Scientist: The target is Ragulator complex protein LAMTOR3 from Amphipoda, possibly one domain of it: MSMRKYVQSLLDNTPGLLAIVITDKDGVLILKVCSKDNPELSQRSSYVAPFASASDQASKLGLGRNQTIVCLYDKFQVVSMNKGNVHMHFVGVATGNTGDFLTMDSQLEPIMPSLEELVNVVRSQGDVL

The starting minibinder is: MLRALIEFFPPDSEYYVATRDEDEAQRFTQADLLRLIDEDPDNILGVPVREKGSPTNKIIFALSDSLLDADPVLEFQLRVLRQFARALQ

This is the structural model for those sequences.
């Protein structure tokens, strides 16, 4: 089963989830899957782009490292996570079960080796510096 | 949505609550936070949560759909994080 097909199936089987976006730690897109009912407003870059900076500052509070940020908007919610060498973003409707989204990283565990390998390939292509 | 999310965490989790009315976040028990959510949910800007014994934290932000771009969202989040930093000094 392809990694994209696995992640798409996970999204399709999670009520209220509209998108799963996986990036490297610099925000470079690795994988994105969407629901067929993915409204345009759920696709704002503001849902994903701030996470790296906000998470870094949240790690400086003296409450340990930041693992998760939950952004509750009026119509949508975004659960963003650090896992391994990636950032994961789960975009859902506001009425979705946030607890389900908070535990989604465990359901991605089976593909983490393949995902981390893909990240290393992407980084080596961009790591001319 | 916020109430159900707070009930997801263990009852002995640490909560710091940033509100619109204060410059400094305040420490809450789960029971007091749930009461605040019931009484004045629009006053809550963000809630760091650290489960007992956890080496990591989670942070909840209450945002507006009117924040359309990444820079205003980040500015809001950093302002709220500043309230937490003041409380934890």

Every structure and binding effect here comes from computational prediction, not measurement.

What do the binder replacements L67Y and L88V do?

Colleague: Leu67 grazes target Arg44 and Ser46, while Leu88 rests against target Leu61 and Leu63. Computed binding is essentially unchanged, so the starting design stays the parent, the best so far. Tyr67 only brushes target Tyr73, and Val88 keeps both leucine contacts, suggesting a smaller hydrophobic group suffices.

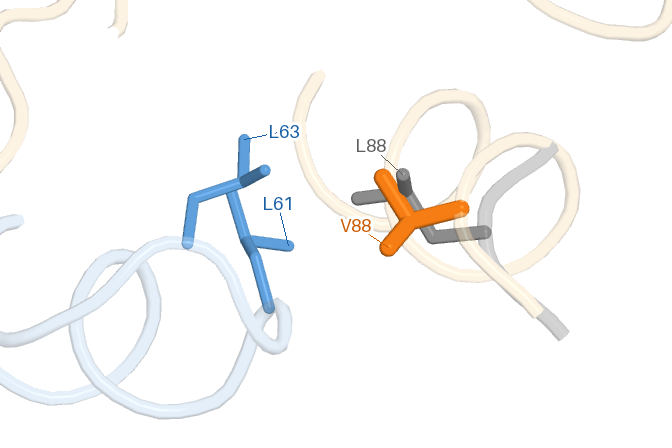
L88V beside target Leu61 and Leu63, with the old side chain gray, the new one orange and target residues blue. Dashes in these pictures mark polar contacts in a single prediction; the text follows the consensus of the predictions, so the two can differ.

Scientist: What about F61K with L74H?

Colleague: Phe61 lies against target Ile69 and Cys71, its strand pairing with the target's backbone. Leu74 covers target Pro50, Ser53 and Ala54. This variant is predicted to bind far worse. It has no reliable placement, so new contacts are unknown. Burying polar groups may be costly, but neither replacement is isolated.

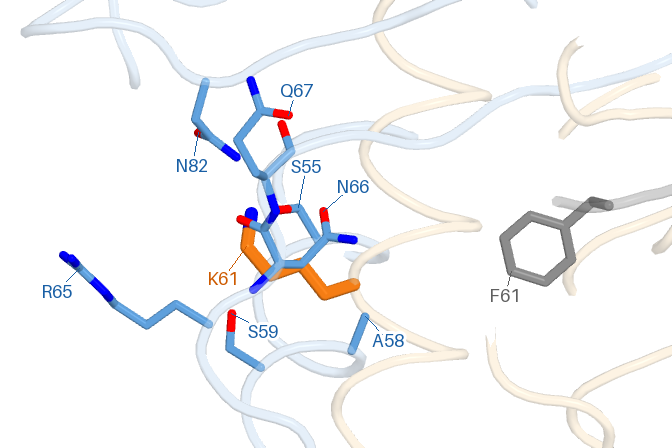
F61K laid onto the parent's pose, with target residues including Ala58, Asn66 and Gln67.

Scientist: And F61L with L88M?

Colleague: Phe61 meets target Ile69 and Cys71, and Leu88 the two target leucines. Predicted affinity decreases. The new leucine keeps Phe61's partners, but Met88 only skims target Leu61, and binder Leu74 loses target Ala54. Looser packing at either site could be responsible.

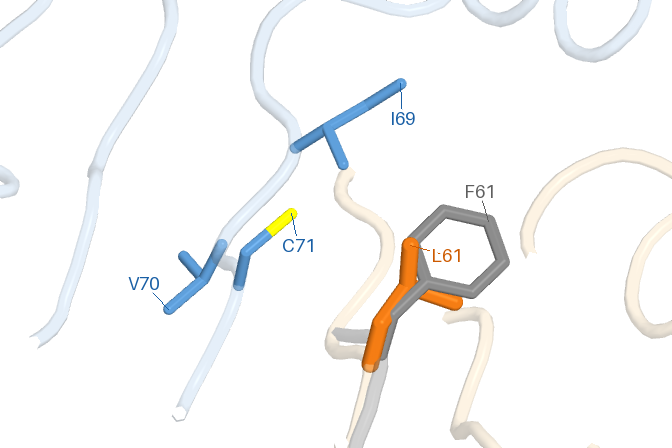
F61L beside target Ile69, Val70 and Cys71.

Scientist: How do N57F and L88N fare?

Colleague: Asn57 hydrogen-bonds to target Asn66 and the backbone of Ala58, Leu63 and Gly64, while Leu88 touches that loop's leucines. Computed binding goes up, and this variant becomes the parent. Phe57 lies against target Ala58 and Leu63 through Asn66, preserving the strand pairing, and Asn88 hydrogen-bonds to target Leu61's backbone. Binder Pro48 gains target Leu63, and binder Leu68 gains target Phe76. The ring plausibly fills space along the loop while the amide satisfies its backbone, though their contributions cannot be separated.

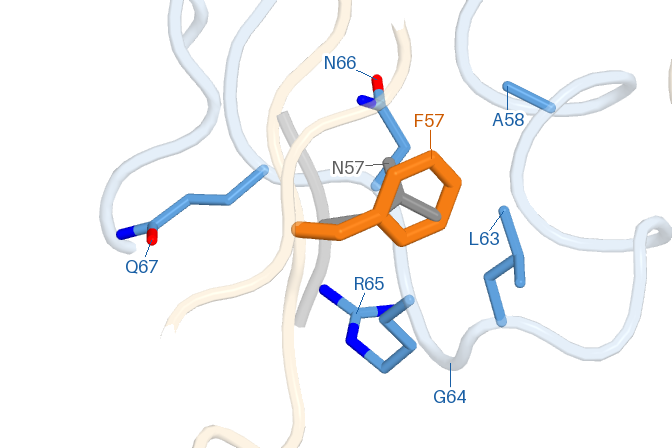
N57F beside target Ala58 and Leu63 through Gln67.

Scientist: What happens with A62R and L74R?

Colleague: Ala62 grazes target Leu72, and Leu74 sits on the target helix around Pro50. Predicted affinity holds steady, and the parent stays. Arg62 remains peripheral, and Arg74 only brushes target Pro50 and Ser53, so close packing at binder position 74 appears dispensable.

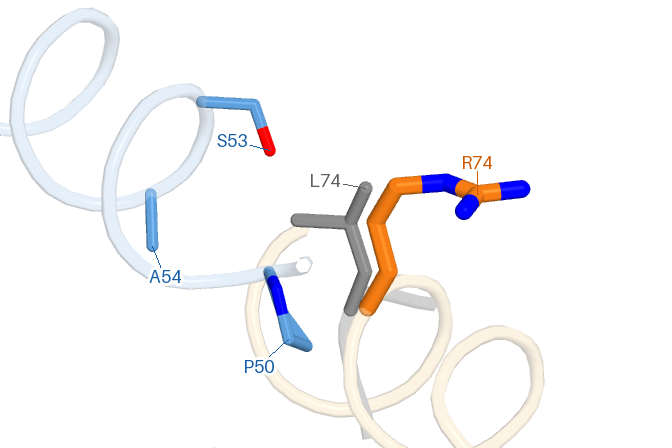
L74R beside target Pro50, Ser53 and Ala54.

Scientist: And F8M with L81R?

Colleague: Phe8 contacts target Gly99 and Leu102, and Leu81 contacts target Gln57 and Ala58. The pair is predicted to diminish binding. Met8 keeps only Gly99, Arg81 finds no stable partner, and binder Leu2 and Leu5 leave target Leu72. Lost hydrophobic coverage is the likely cost.

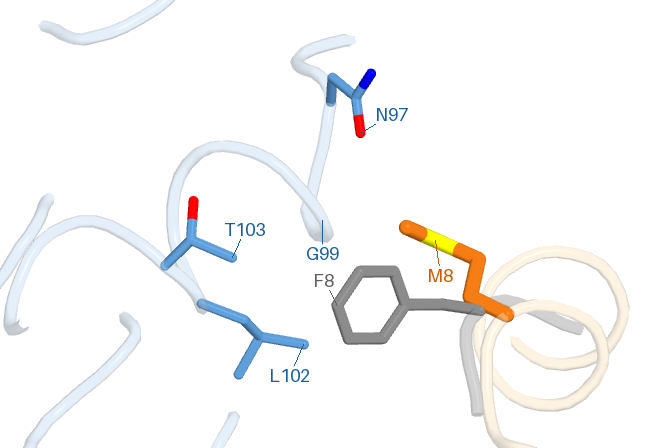
F8M beside target Asn97, Gly99, Leu102 and Thr103.

Scientist: What comes of I60L and D65G?

Colleague: Ile60 touches target Val70 and Leu72. Asp65 hydrogen-bonds to the backbone of target Asp74 and Lys75, despite Asp74's like charge. Computed binding goes down. Leu60 loses Leu72, and Gly65 retains only a backbone bond to Asp74. Binder Leu67 gains target Tyr73 and Phe76 as Leu68 leaves the latter. Perhaps the aspartate's bonds outweigh its repulsion.

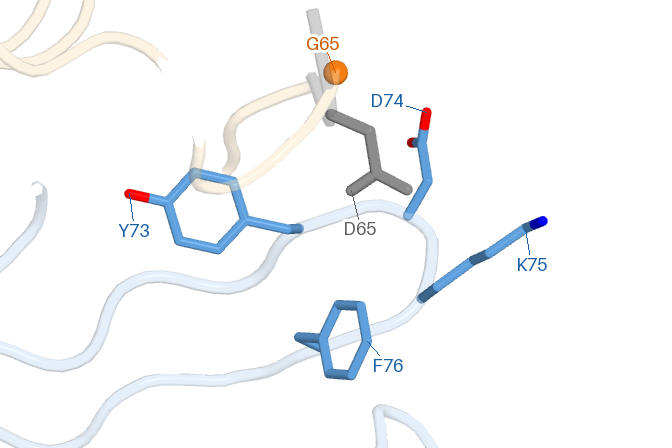
D65G beside target Tyr73, Asp74, Lys75 and Phe76.

Scientist: Suppose I60L comes with L63K instead?

Colleague: Ile60 again starts on target Val70 and Leu72, while binder Leu63 nestles against target Cys71 and Tyr73. Predicted affinity decreases sharply. Leu60 keeps only Val70, and Lys63 only its backbone pairing with target Leu72. Binder Leu2 and Leu5 also leave Leu72, and Asp65 loses a bond to target Asp74. A charge probably suits this nonpolar patch poorly.

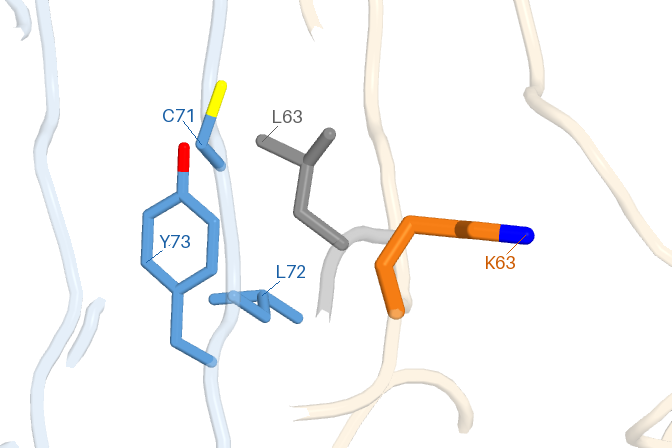
L63K beside target Cys71, Leu72 and Tyr73.

Scientist: What about M1R and P48L?

Colleague: Met1 touches target Leu72, Gln77 and Ala94, and Pro48 touches target Leu63. Together the replacements are predicted to boost binding, and both enter the parent. Arg1 has no lasting contact, while Leu48 stays on target Leu63. Binder Phe8 gains target Thr103 and Phe9 gains target Leu102, although Leu5 loses target Leu72. Better seating of the binder's first helix, or leucine's longer reach, might explain it.

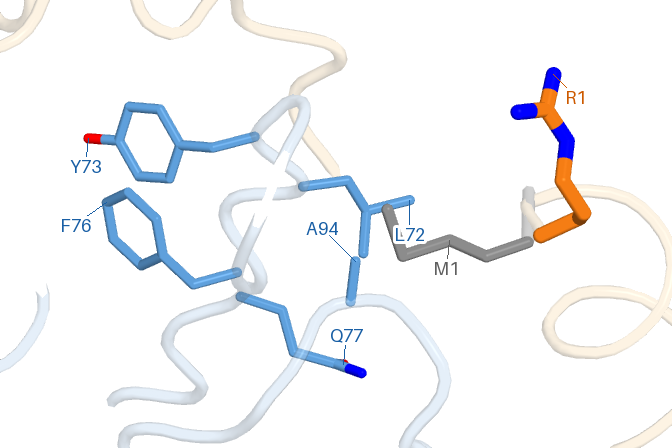
M1R with target residues including Leu72, Gln77 and Ala94.

Scientist: How about V73I with L78T?

Colleague: Val73 meets target Pro50, and Leu78 meets target Gln57. Computed binding stays level, so neither is kept. Ile73 adds target Tyr47, Thr78 hydrogen-bonds to Gln57, and binder Leu81 gains target Ala54. The contacts don't explain why these additions bring nothing.

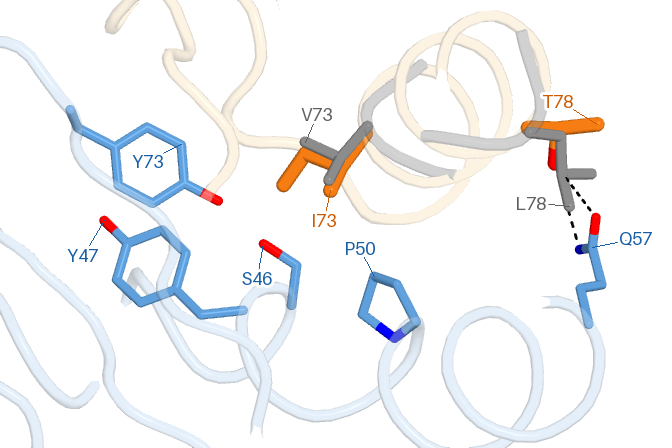
V73I and L78T with target residues including Tyr47, Pro50 and Gln57.

Scientist: And L63V with L74F?

Colleague: Binder Leu63 sits on target Cys71 and Tyr73, and Leu74 on target Pro50, Ser53 and Ala54. The variant is predicted to bind about as well as the parent, which stays. Val63 keeps its partners, unlike the earlier lysine, and Phe74 keeps Ser53 and Ala54. Nonpolar character seems more important than exact size at binder position 63.

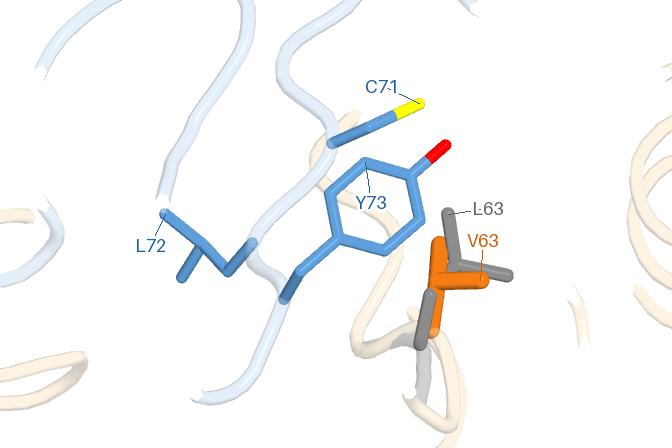
L63V beside target Cys71, Leu72 and Tyr73.

Scientist: What do L48E and Q77R do?

Colleague: Leu48 leans on target Leu63, and Gln77 on target Ala54. Computed binding goes down steeply. Glu48 hardly reaches that leucine, and Arg77 shifts to target Pro50. Binder Tyr16 loses target Leu63 and Phe57 loses target Ala58, despite some gains elsewhere. Either new charge could be unsettling a largely nonpolar surface.

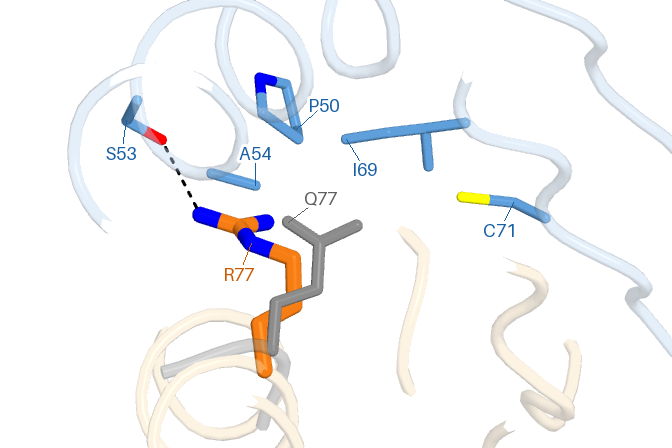
Q77R with target residues including Pro50, Ala54 and Ile69.

Scientist: And I59V with S64R?

Colleague: Ile59 pairs through its backbone with target Thr68 and Val70, and Ser64 skims target Tyr73 and Asp74. Predicted affinity barely moves, leaving the parent in place. Both new residues repeat those contacts, which probably depend little on these side chains.

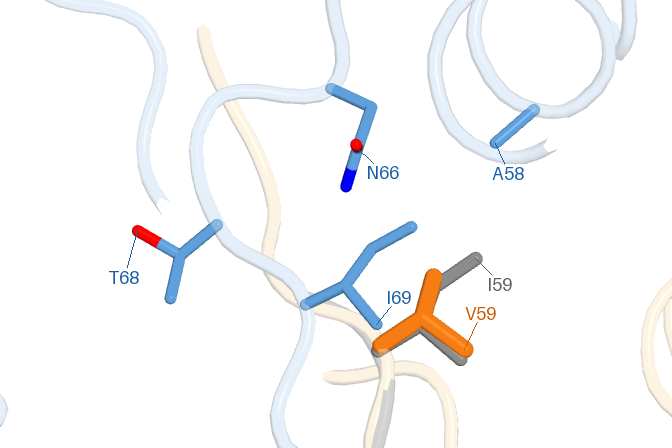
I59V beside target Ala58, Asn66, Thr68 and Ile69.

Scientist: What if I60L is paired with A62P?

Colleague: Ile60 spans target Val70 and Leu72, and Ala62 scarcely reaches the latter. Computed binding is much the same, and neither is adopted. Leu60 again loses Leu72, Pro62 stays marginal, and binder Leu48 leaves target Leu63. This tolerance hints that D65G and L63K drove the earlier losses alongside I60L, although the parent differs.

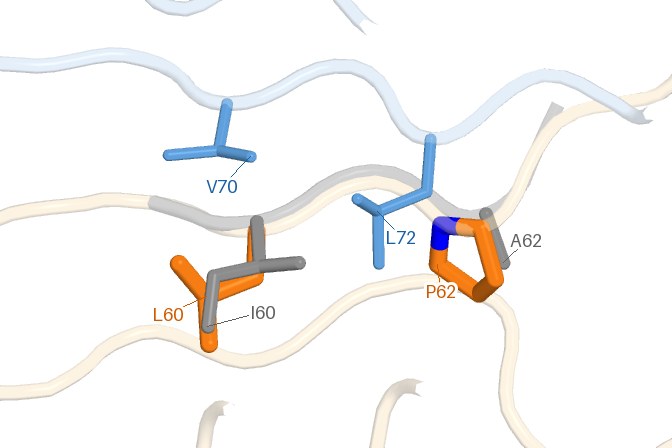
I60L and A62P beside target Val70 and Leu72.

Scientist: How do L5I and F57W compare?

Colleague: Leu5 touches target Thr98, and Phe57 lines target Ala58 and the following loop. This variant is predicted to bind worse. Ile5 adds target Leu72. Trp57 hydrogen-bonds to target Leu63's backbone but loses most of its packing and the pairing with target Gln67. Binder Phe9 and Lys58 also leave target Leu102. The larger ring may not fit.

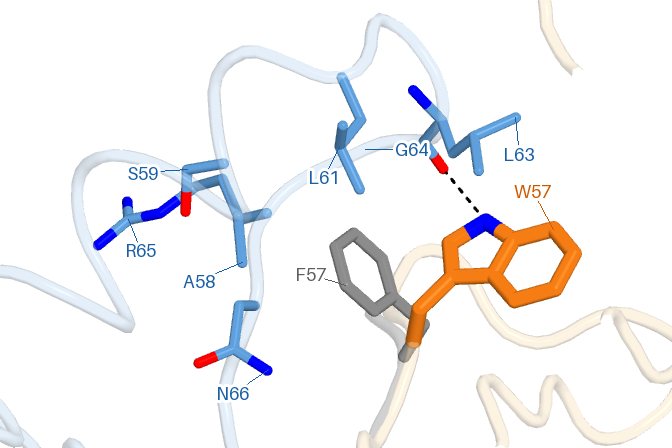
F57W with target residues including Ala58, Leu63 and Asn66.

Scientist: And S64N with L68T?

Colleague: Ser64 brushes target Tyr73 and Asp74, while Leu68's backbone bonds to target Ser46. No real change in binding is predicted, so the parent stands. Asn64 and Thr68 preserve those contacts, presumably because neither side chain is much involved.

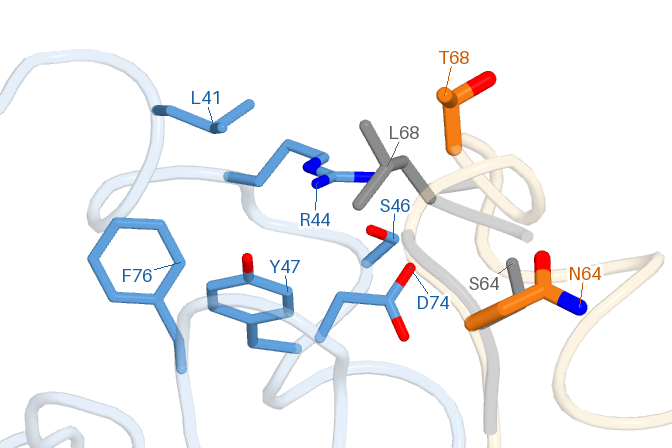
L68T and S64N with target residues including Ser46, Asp74 and Phe76.

Scientist: What about F57Y and D65Y?

Colleague: Phe57 fits along the target loop around Gly64, and Asp65 bonds to target Asp74 and Lys75. Predicted affinity decreases. Tyr57 keeps the ring's contacts and adds a bond to target Ala58's backbone, but Tyr65 merely grazes target Tyr73 and Asp74, and binder Leu48 leaves target Leu63. As with glycine, losing Asp65's bonds is a plausible cause, though F57Y may contribute.

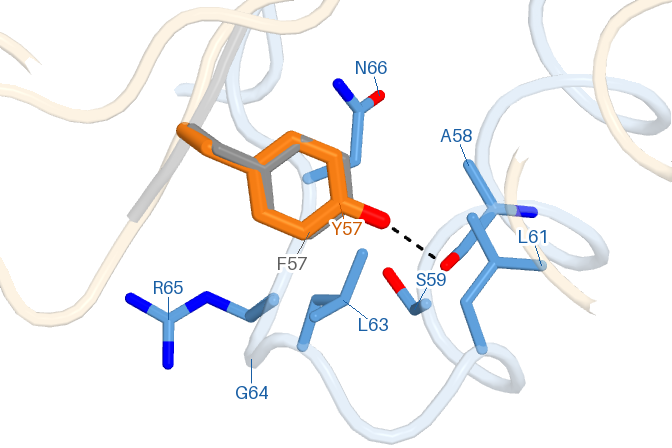
F57Y with target residues including Ala58, Leu63 and Gly64.

Scientist: Which design is best overall?

Colleague: The one carrying M1R, P48L, N57F and L88N, which is predicted to bind far better than the start: RLRALIEFFPPDSEYYVATRDEDEAQRFTQADLLRLIDEDPDNILGVLVREKGSPTFKIIFALSDSLLDADPVLEFQLRVLRQFARANQ

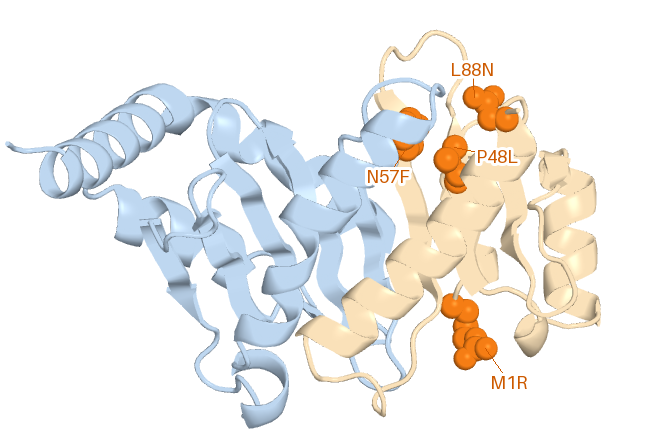
The final complex, with the target pale blue, the binder pale orange and side chains that differ from the start as orange spheres.

Scientist: So what does this target want from a binder?

Colleague: The predictions favor a binder strand, around positions 57 to 63, paired with the target's backbone from Arg65 to Leu72 and flanked by nonpolar packing. Around target Leu63, they favor binder Phe57 and Leu48, with Asn88 bonding to the loop's backbone. Further along, they favor binder Phe61 against target Ile69, leucine or valine at 63 against target Cys71 and Tyr73, and Asp65 bonding to the turn at target Asp74 and Lys75. Binder Phe8 and Leu81 cover the neighboring target helices, while binder positions 62, 64 and 74 tolerate varied side chains.

Because replacements come in pairs, these individual preferences are inferences. Still, the predictions argue against new charges at binder positions 48, 61, 63, 77 and 81, against tryptophan at 57, and against giving up Asp65's hydrogen bonds.